# Mutating a nanobody against a bacterial PAS domain S-box protein

The target was a bacterial PAS domain S-box protein, possibly a single domain of it: MSADEIKSSENGKENTMEREELFSATFEQAAVGIAHMAPDGQWLRVNRKLCDIVGYSRDELIKLTFQDITFPADLETDLEYVRQMLADEIKTYSMEKRYIRKDKSIVWINLTVSLVRKHSGEPEYFISVVEDIMGHKQAEAALRETQRQLTLLIANLPGVVYRCRWKLGTHP

The starting binder was a 115-residue nanobody: EVQLVESGGGLVQTGDSLRLSCAASGSILGANSVAWFRQAPGKQRELVARVWSSGKEVYADFAKVRFTISRDTAKQTVYLQMSSLRPEDTAVYYCAVIVNWRQYWGQGTQVTVSS

The site on the target combined a loop from Pro39 to Gln42, a stretch from Lys63 to Asp68, and a hydrophobic patch including Met37, Phe66, Val82 and Phe126, with Glu76 and Leu79 nearby. The binder's CDR2 met the loop and Lys63, while its CDR3 reached the patch. Numbering is sequential along each chain and follows no antibody scheme.

All structures and effects on binding described here were computed, and none was measured. Each round mutated the best design so far, called the parent.

## Round 1: W52N

W52N lowered predicted affinity sharply. The binder's Trp52, in CDR2, had rested against the target's Gln42, Lys63 and Thr65. The variant could not be placed reliably on the target, possibly because a short amide covers little of the surface that an indole ring spans.

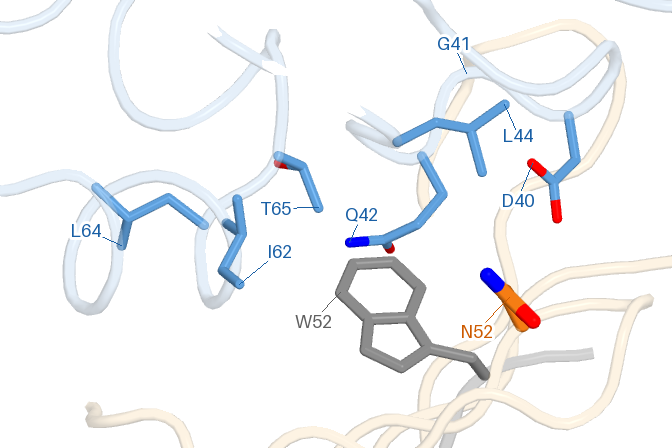
W52N near the target's Gln42 and Thr65, with the old side chain in gray, the new one in orange and target residues in blue. Dashes in these pictures mark polar contacts in a single prediction; the discussion ignores those that don't recur across predictions.

## Round 2: W52T/I98A

Predicted affinity was also much lower with W52T/I98A, and no dependable complex emerged. The binder's Trp52 and, from CDR3, Ile98 had both touched the target's Thr65. Shrinking the two together may have left that residue poorly covered.

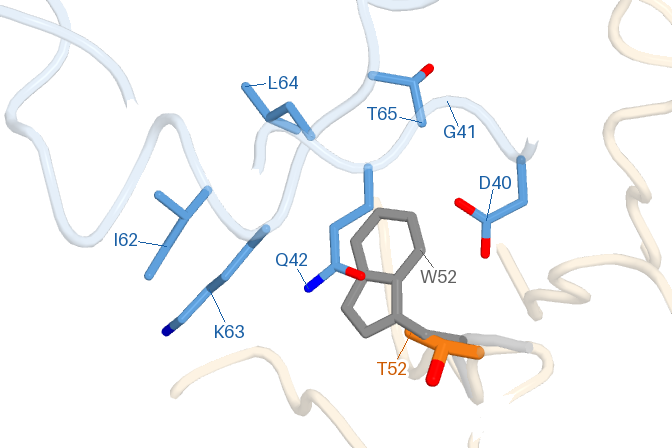
W52T laid onto the parent's pose, with the target's Gln42, Lys63 and Thr65.

## Round 3: W52F/V58I

W52F/V58I brought a large fall in predicted affinity. Both original CDR2 residues had leaned on the target's Lys63. The replacements were chemically conservative, yet the binding mode became uncertain, leaving no contacts to explain the loss or apportion it.

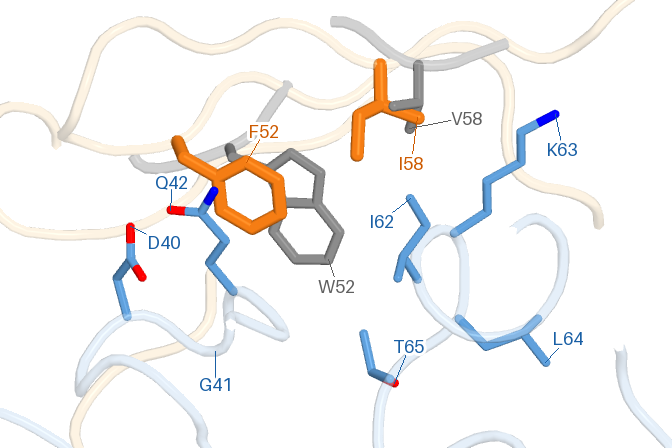
W52F and V58I, with the target's Gln42, Lys63 and Thr65.

## Round 4: S33E/Y59L/R102S

With S33E/Y59L/R102S, predicted affinity dropped steeply and the docking was unresolved. In the binder, Ser33 of CDR1 had grazed the target's Asp40, and the backbone of Tyr59 in CDR2 had hydrogen-bonded to the target's Lys63. Binder Arg102, in CDR3, had formed a salt bridge with the target's Glu76 and lain against its Leu79. Losing that charge pair and placing an acid near another acid were both plausible costs.

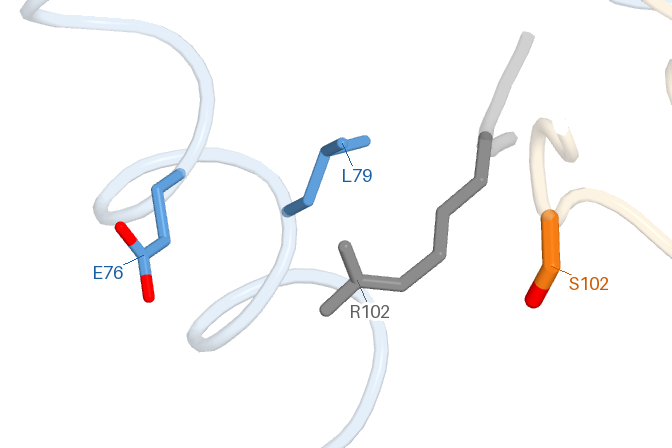
R102S, with the target's Glu76 and Leu79.

## Round 5: V58Y/W101I/Q103K

V58Y/W101I/Q103K gave lower predicted affinity, without a trustworthy pose. The binder's Trp101, in CDR3, had covered the hydrophobic patch and hydrogen-bonded to the backbone of the target's Pro39. Isoleucine lacks both the breadth and the ring NH of tryptophan. However, binder Val58 against the target's Lys63 and binder Gln103 at the fringe of the target's Thr65 and Asp68 changed too, so the cause was not isolated.

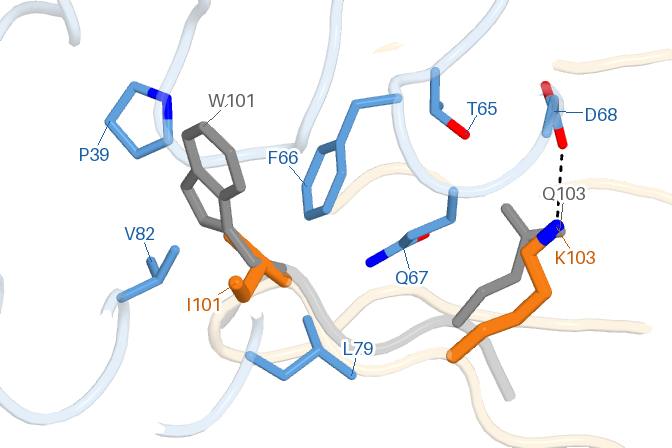
W101I and Q103K, with the target's Pro39, Phe66, Asp68 and Val82.

## Round 6: W52K

W52K left predicted affinity essentially unchanged, and the parent was retained. The binder's Lys52 still touched the target's Gln42 and traded packing on its Lys63 and Thr65 for a hydrogen bond to its Ile62 backbone. Binder Ile98 and Trp101 gained contact with the target's Gln67 and Asp40, respectively, while binder Lys64 came near the like-charged target Lys63. A long chain with a polar tip could apparently stand in for the ring.

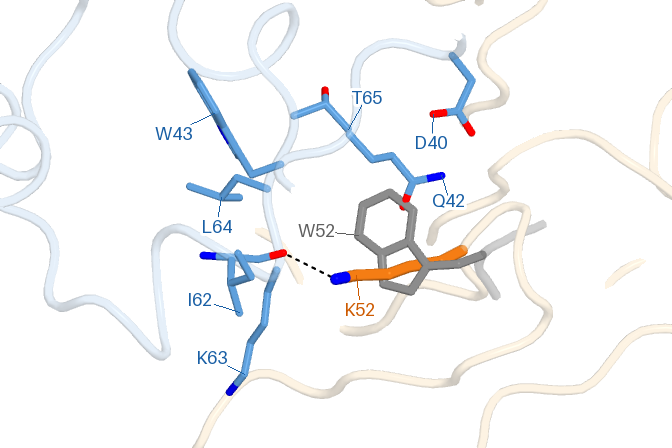
W52K, with the target's Gln42, Ile62, Lys63 and Thr65.

## Round 7: W52D/S53R/V58E

Predicted affinity fell far below the parent's with W52D/S53R/V58E, and no clear pose was found. The binder's Ser53, in CDR2, had hydrogen-bonded to the target's Asp40 through both backbone and side chain. The new charges might have seemed complementary to the target's Asp40 and Lys63, but probably could not replace the close fit of the original residues.

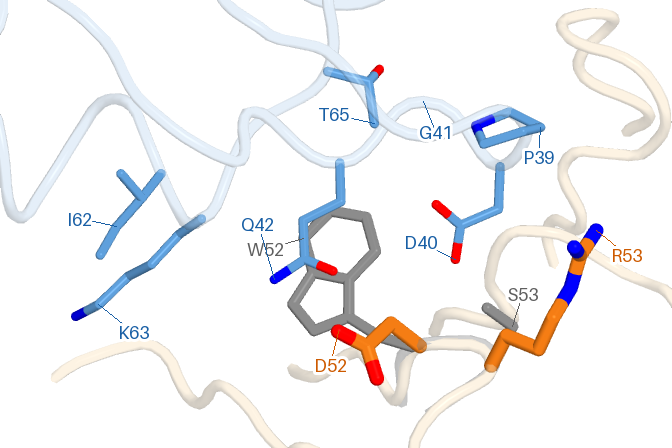
W52D and S53R laid onto the parent's pose, with the target's Asp40, Gln42 and Lys63.

## Round 8: S33D

S33D alone lowered predicted affinity and left the complex ill defined. The binder's Ser33 had made only a glancing contact with the target's Asp40. Repulsion between neighbouring carboxylates was a likely explanation, consistent with the glutamate tried in round 4.

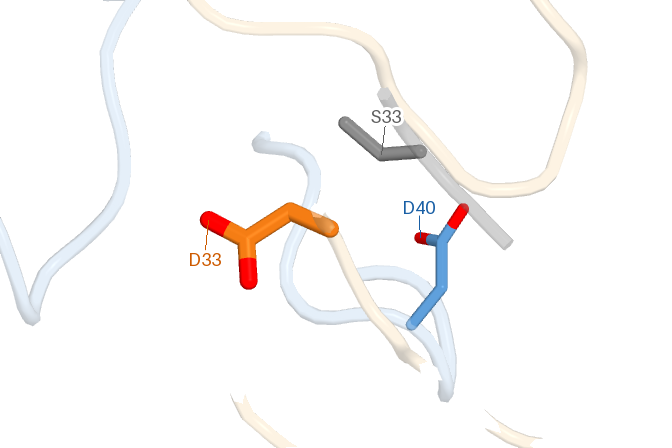
S33D, with the target's Asp40.

## Round 9: R50M

A large loss of predicted affinity followed R50M. The binder's Arg50, in CDR2, had formed a salt bridge with the target's Asp68 and a hydrogen bond to its Lys63 backbone. Methionine is also long but can replace neither interaction, which probably explained why the variant found no settled pose.

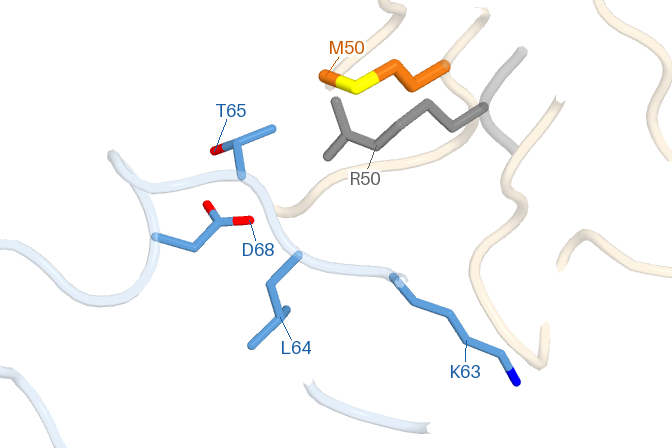
R50M, with the target's Lys63 and Asp68.

## Round 10: S53T/K56N/Y59H

S53T/K56N/Y59H raised predicted affinity greatly and became the parent. In CDR2, the binder's Lys56 had lacked a steady partner, whereas Asn56 hydrogen-bonded to the target's Gln42, a natural pairing of amides. Binder Thr53 packed against the target's Asp40 without serine's hydrogen bonds, and His59 kept the backbone bond to the target's Lys63.

The surroundings shifted too. Binder Asn32 bonded to the backbone of the target's Asp40, and binder Trp52 and Trp101 gained packing on that residue. Trp52 left the target's Lys63, while Trp101 lost its bond to the target's Pro39 and its contact with Phe126. A closer fit around the target's loop may have outweighed these losses, though no single mutation could be credited.

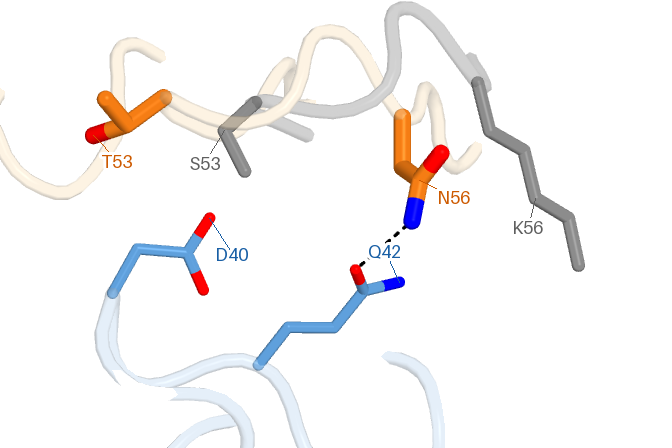
S53T and K56N, with the target's Asp40 and Gln42.

## Round 11: N56A/V58L/W101M

Predicted affinity was far lower for N56A/V58L/W101M. The binder's Ala56 could not hydrogen-bond to the target's Gln42, although Leu58 still met the target's Lys63. Binder Met101 occupied the patch but, unlike tryptophan, missed the target's Asp40, Leu79 and Leu86.

Binder Thr53 gained a bond to the target's Asp40, but the Arg50 salt bridge and the backbone bonds involving binder Asn32 and His59 disappeared. The damage thus seemed to spread beyond the mutated positions.

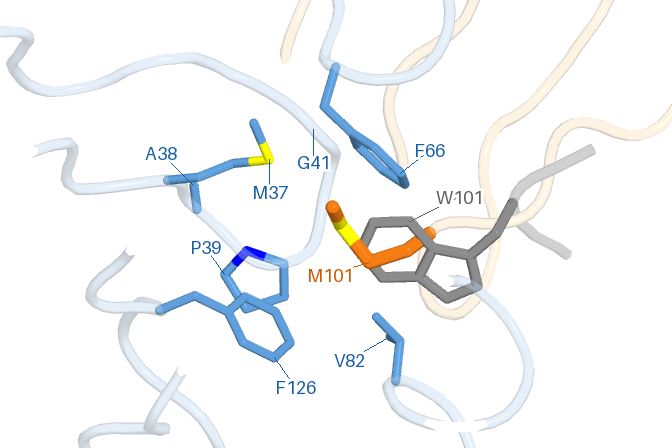
W101M, with the target's Met37, Pro39, Phe66, Val82 and Phe126.

## Round 12: H59Y

Restoring tyrosine with H59Y gave higher predicted affinity, and this variant became the parent. Either binder residue bonded to the target's Lys63 through its backbone, so the contacts did not explain the gain. The result suggested that the benefit in round 10 had come from S53T, K56N or both.

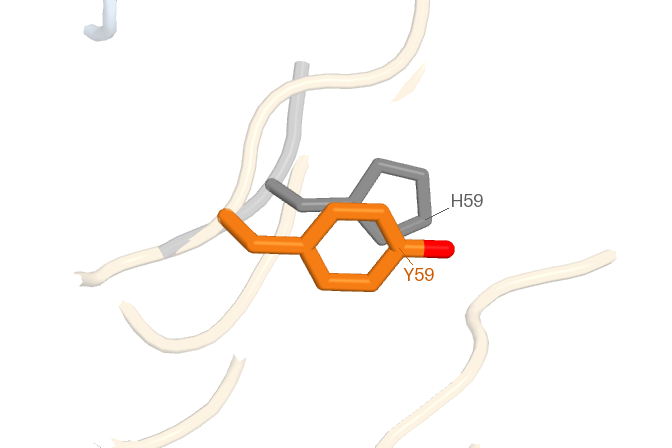
H59Y, with no target residue close enough to be drawn.

## Round 13: R50Y/S54I/R102K

R50Y/S54I/R102K cut predicted affinity severely and yielded no reliable complex. Tyrosine could not reproduce the salt bridge from binder Arg50 to the target's Asp68. Isoleucine added bulk in CDR2, where the backbone of binder Ser54 had bonded to the target's Asp40. Lysine kept the charge of binder Arg102 but altered the geometry offered to the target's Glu76. Any of these might have contributed.

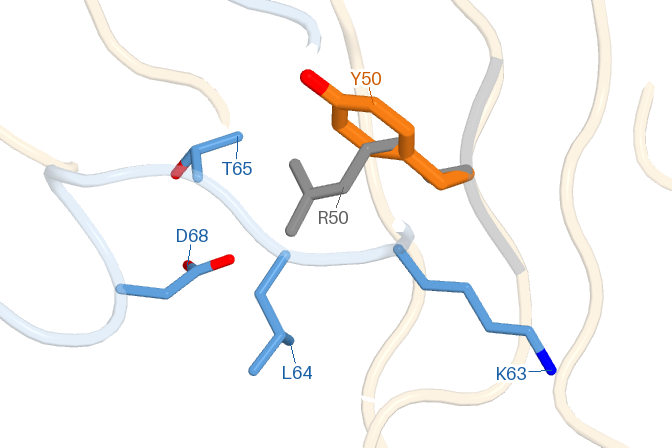
R50Y laid onto the parent's pose, with the target's Lys63, Thr65 and Asp68.

## Round 14: W52F/V99I

For W52F/V99I, predicted affinity was much lower. The binder's Trp52 had spanned the target's Asp40, Gly41, Gln42 and Thr65, but Phe52 retained only Gln42. Binder Asn32 lost its bond to the target's Asp40, while the backbone of binder Thr53 gained one. Position 99, in CDR3, had no steady target contact before or after, so any effect there was presumably indirect.

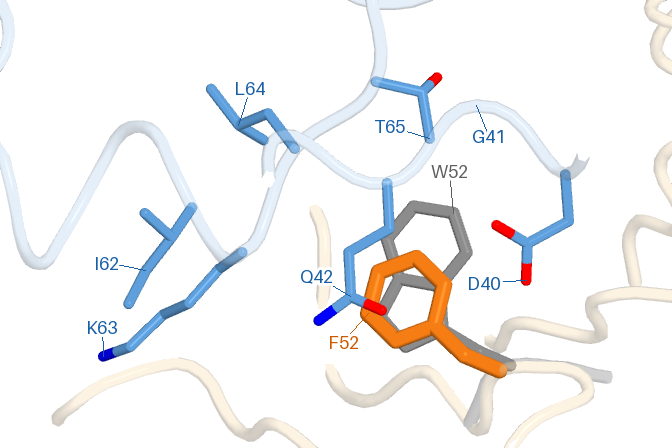
W52F, with the target's Asp40, Gly41, Gln42 and Thr65.

## Round 15: W52Q/R102I

W52Q/R102I reduced predicted affinity by a wide margin, and the pose became uncertain. Glutamine offered less packing surface than the binder's Trp52 to the target's loop. Isoleucine at binder position 102 might have suited the target's Leu79 but could not pair with its Glu76. The two costs could not be separated.

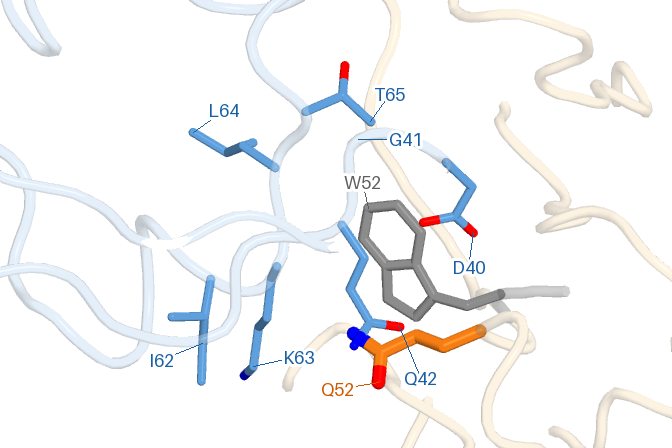
W52Q, with the target's Asp40, Gly41, Gln42 and Thr65.

## Round 16: R102L/Q103E

Predicted affinity declined steeply with R102L/Q103E. The binder's Leu102 lost the salt bridge to the target's Glu76 and only brushed its Leu79. Binder Gln103 had packed against the target's Gln67 and hydrogen-bonded to its Asp68, whereas Glu103 held no steady contact, perhaps through charge repulsion.

Binder Thr53 and Ser54 gained hydrogen bonds to the target's loop. These apparently did not compensate, and binder Asn32, Gln44 and Arg50 lost contacts as well.

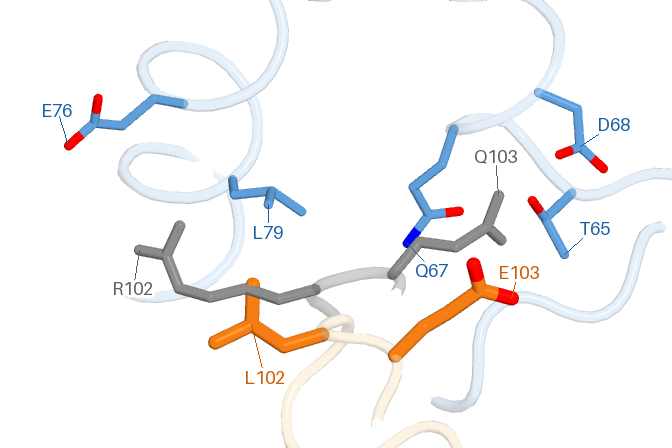
R102L and Q103E, with the target's Gln67, Asp68, Glu76 and Leu79.

## Round 17: L29S/W52F

L29S/W52F increased predicted affinity and became the parent. Here the binder's Phe52 preserved tryptophan's packing on the target's Asp40, Gly41, Gln42 and Thr65, although binder Asn32 lost its bond to the target's Asp40 backbone. Position 29, in CDR1, had no steady target contact as either residue, so the contacts did not account for the gain. The contrast with round 14, made from the same parent, suggested that the effect of phenylalanine depended on the accompanying mutation.

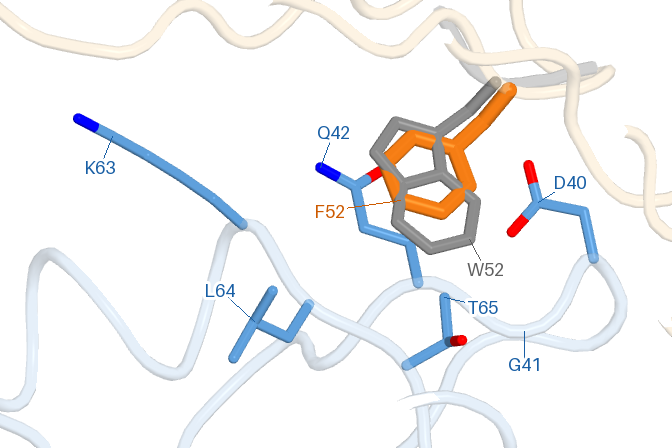
W52F, with the target's Asp40, Gly41, Gln42 and Thr65.

## Round 18: F52L

F52L made predicted affinity much lower, with no convincing pose. The binder's Phe52 had lain across the target's loop and Thr65. Leucine is also hydrophobic, but its shorter, branched side chain probably could not span that surface.

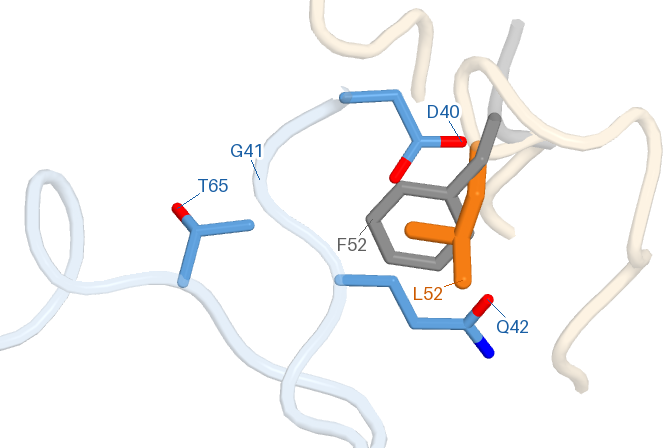
F52L laid onto the parent's pose, with the target's Asp40, Gly41, Gln42 and Thr65.

## The resulting design

The best design came from round 17 and carried L29S/W52F/S53T/K56N relative to the start. Its predicted affinity was far higher than the starting binder's, and its interface was modelled with confidence.

Its sequence was: EVQLVESGGGLVQTGDSLRLSCAASGSISGANSVAWFRQAPGKQRELVARVFTSGNEVYADFAKVRFTISRDTAKQTVYLQMSSLRPEDTAVYYCAVIVNWRQYWGQGTQVTVSS

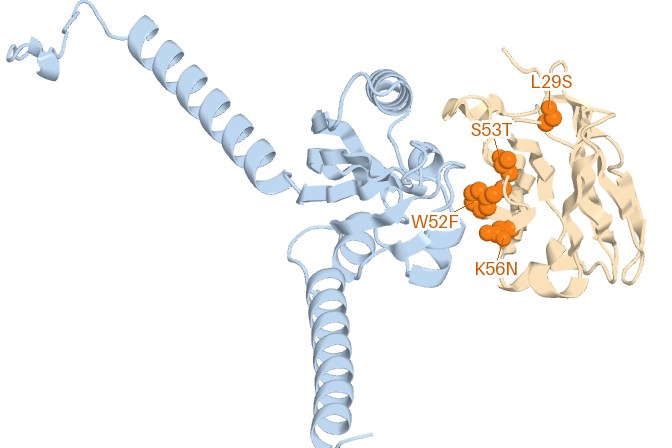
The whole final complex, with the target in pale blue, the binder in pale orange and side chains that differ from the start as orange spheres.

## What the predictions favored

The predictions favored a large hydrophobic side chain at binder position 101, where tryptophan covered the target's Met37, Pro39, Phe66, Val82, Leu86 and Phe126. They also favored arginines at binder positions 50 and 102, paired with the target's Asp68 and Glu76, and a neutral amide at 103 beside Asp68. Of these positions, only 50 was tested alone.

Against the target's loop, binder position 52 appeared to need reach: tryptophan served, lysine was tolerated in the starting design, and phenylalanine succeeded only alongside L29S. Small polar residues suited the neighbouring positions, with binder Thr53 and Ser54 at the target's Asp40 and binder Asn56 at its Gln42. Around the target's Lys63, the best design kept binder Leu47 and Val58 for packing, Asp61 for a salt bridge, and Tyr59, which was preferred to histidine.

The predictions argued against short side chains at binder position 52, smaller ones at 101, replacing either arginine, and placing acids at 33 or 103, close to the target's aspartates.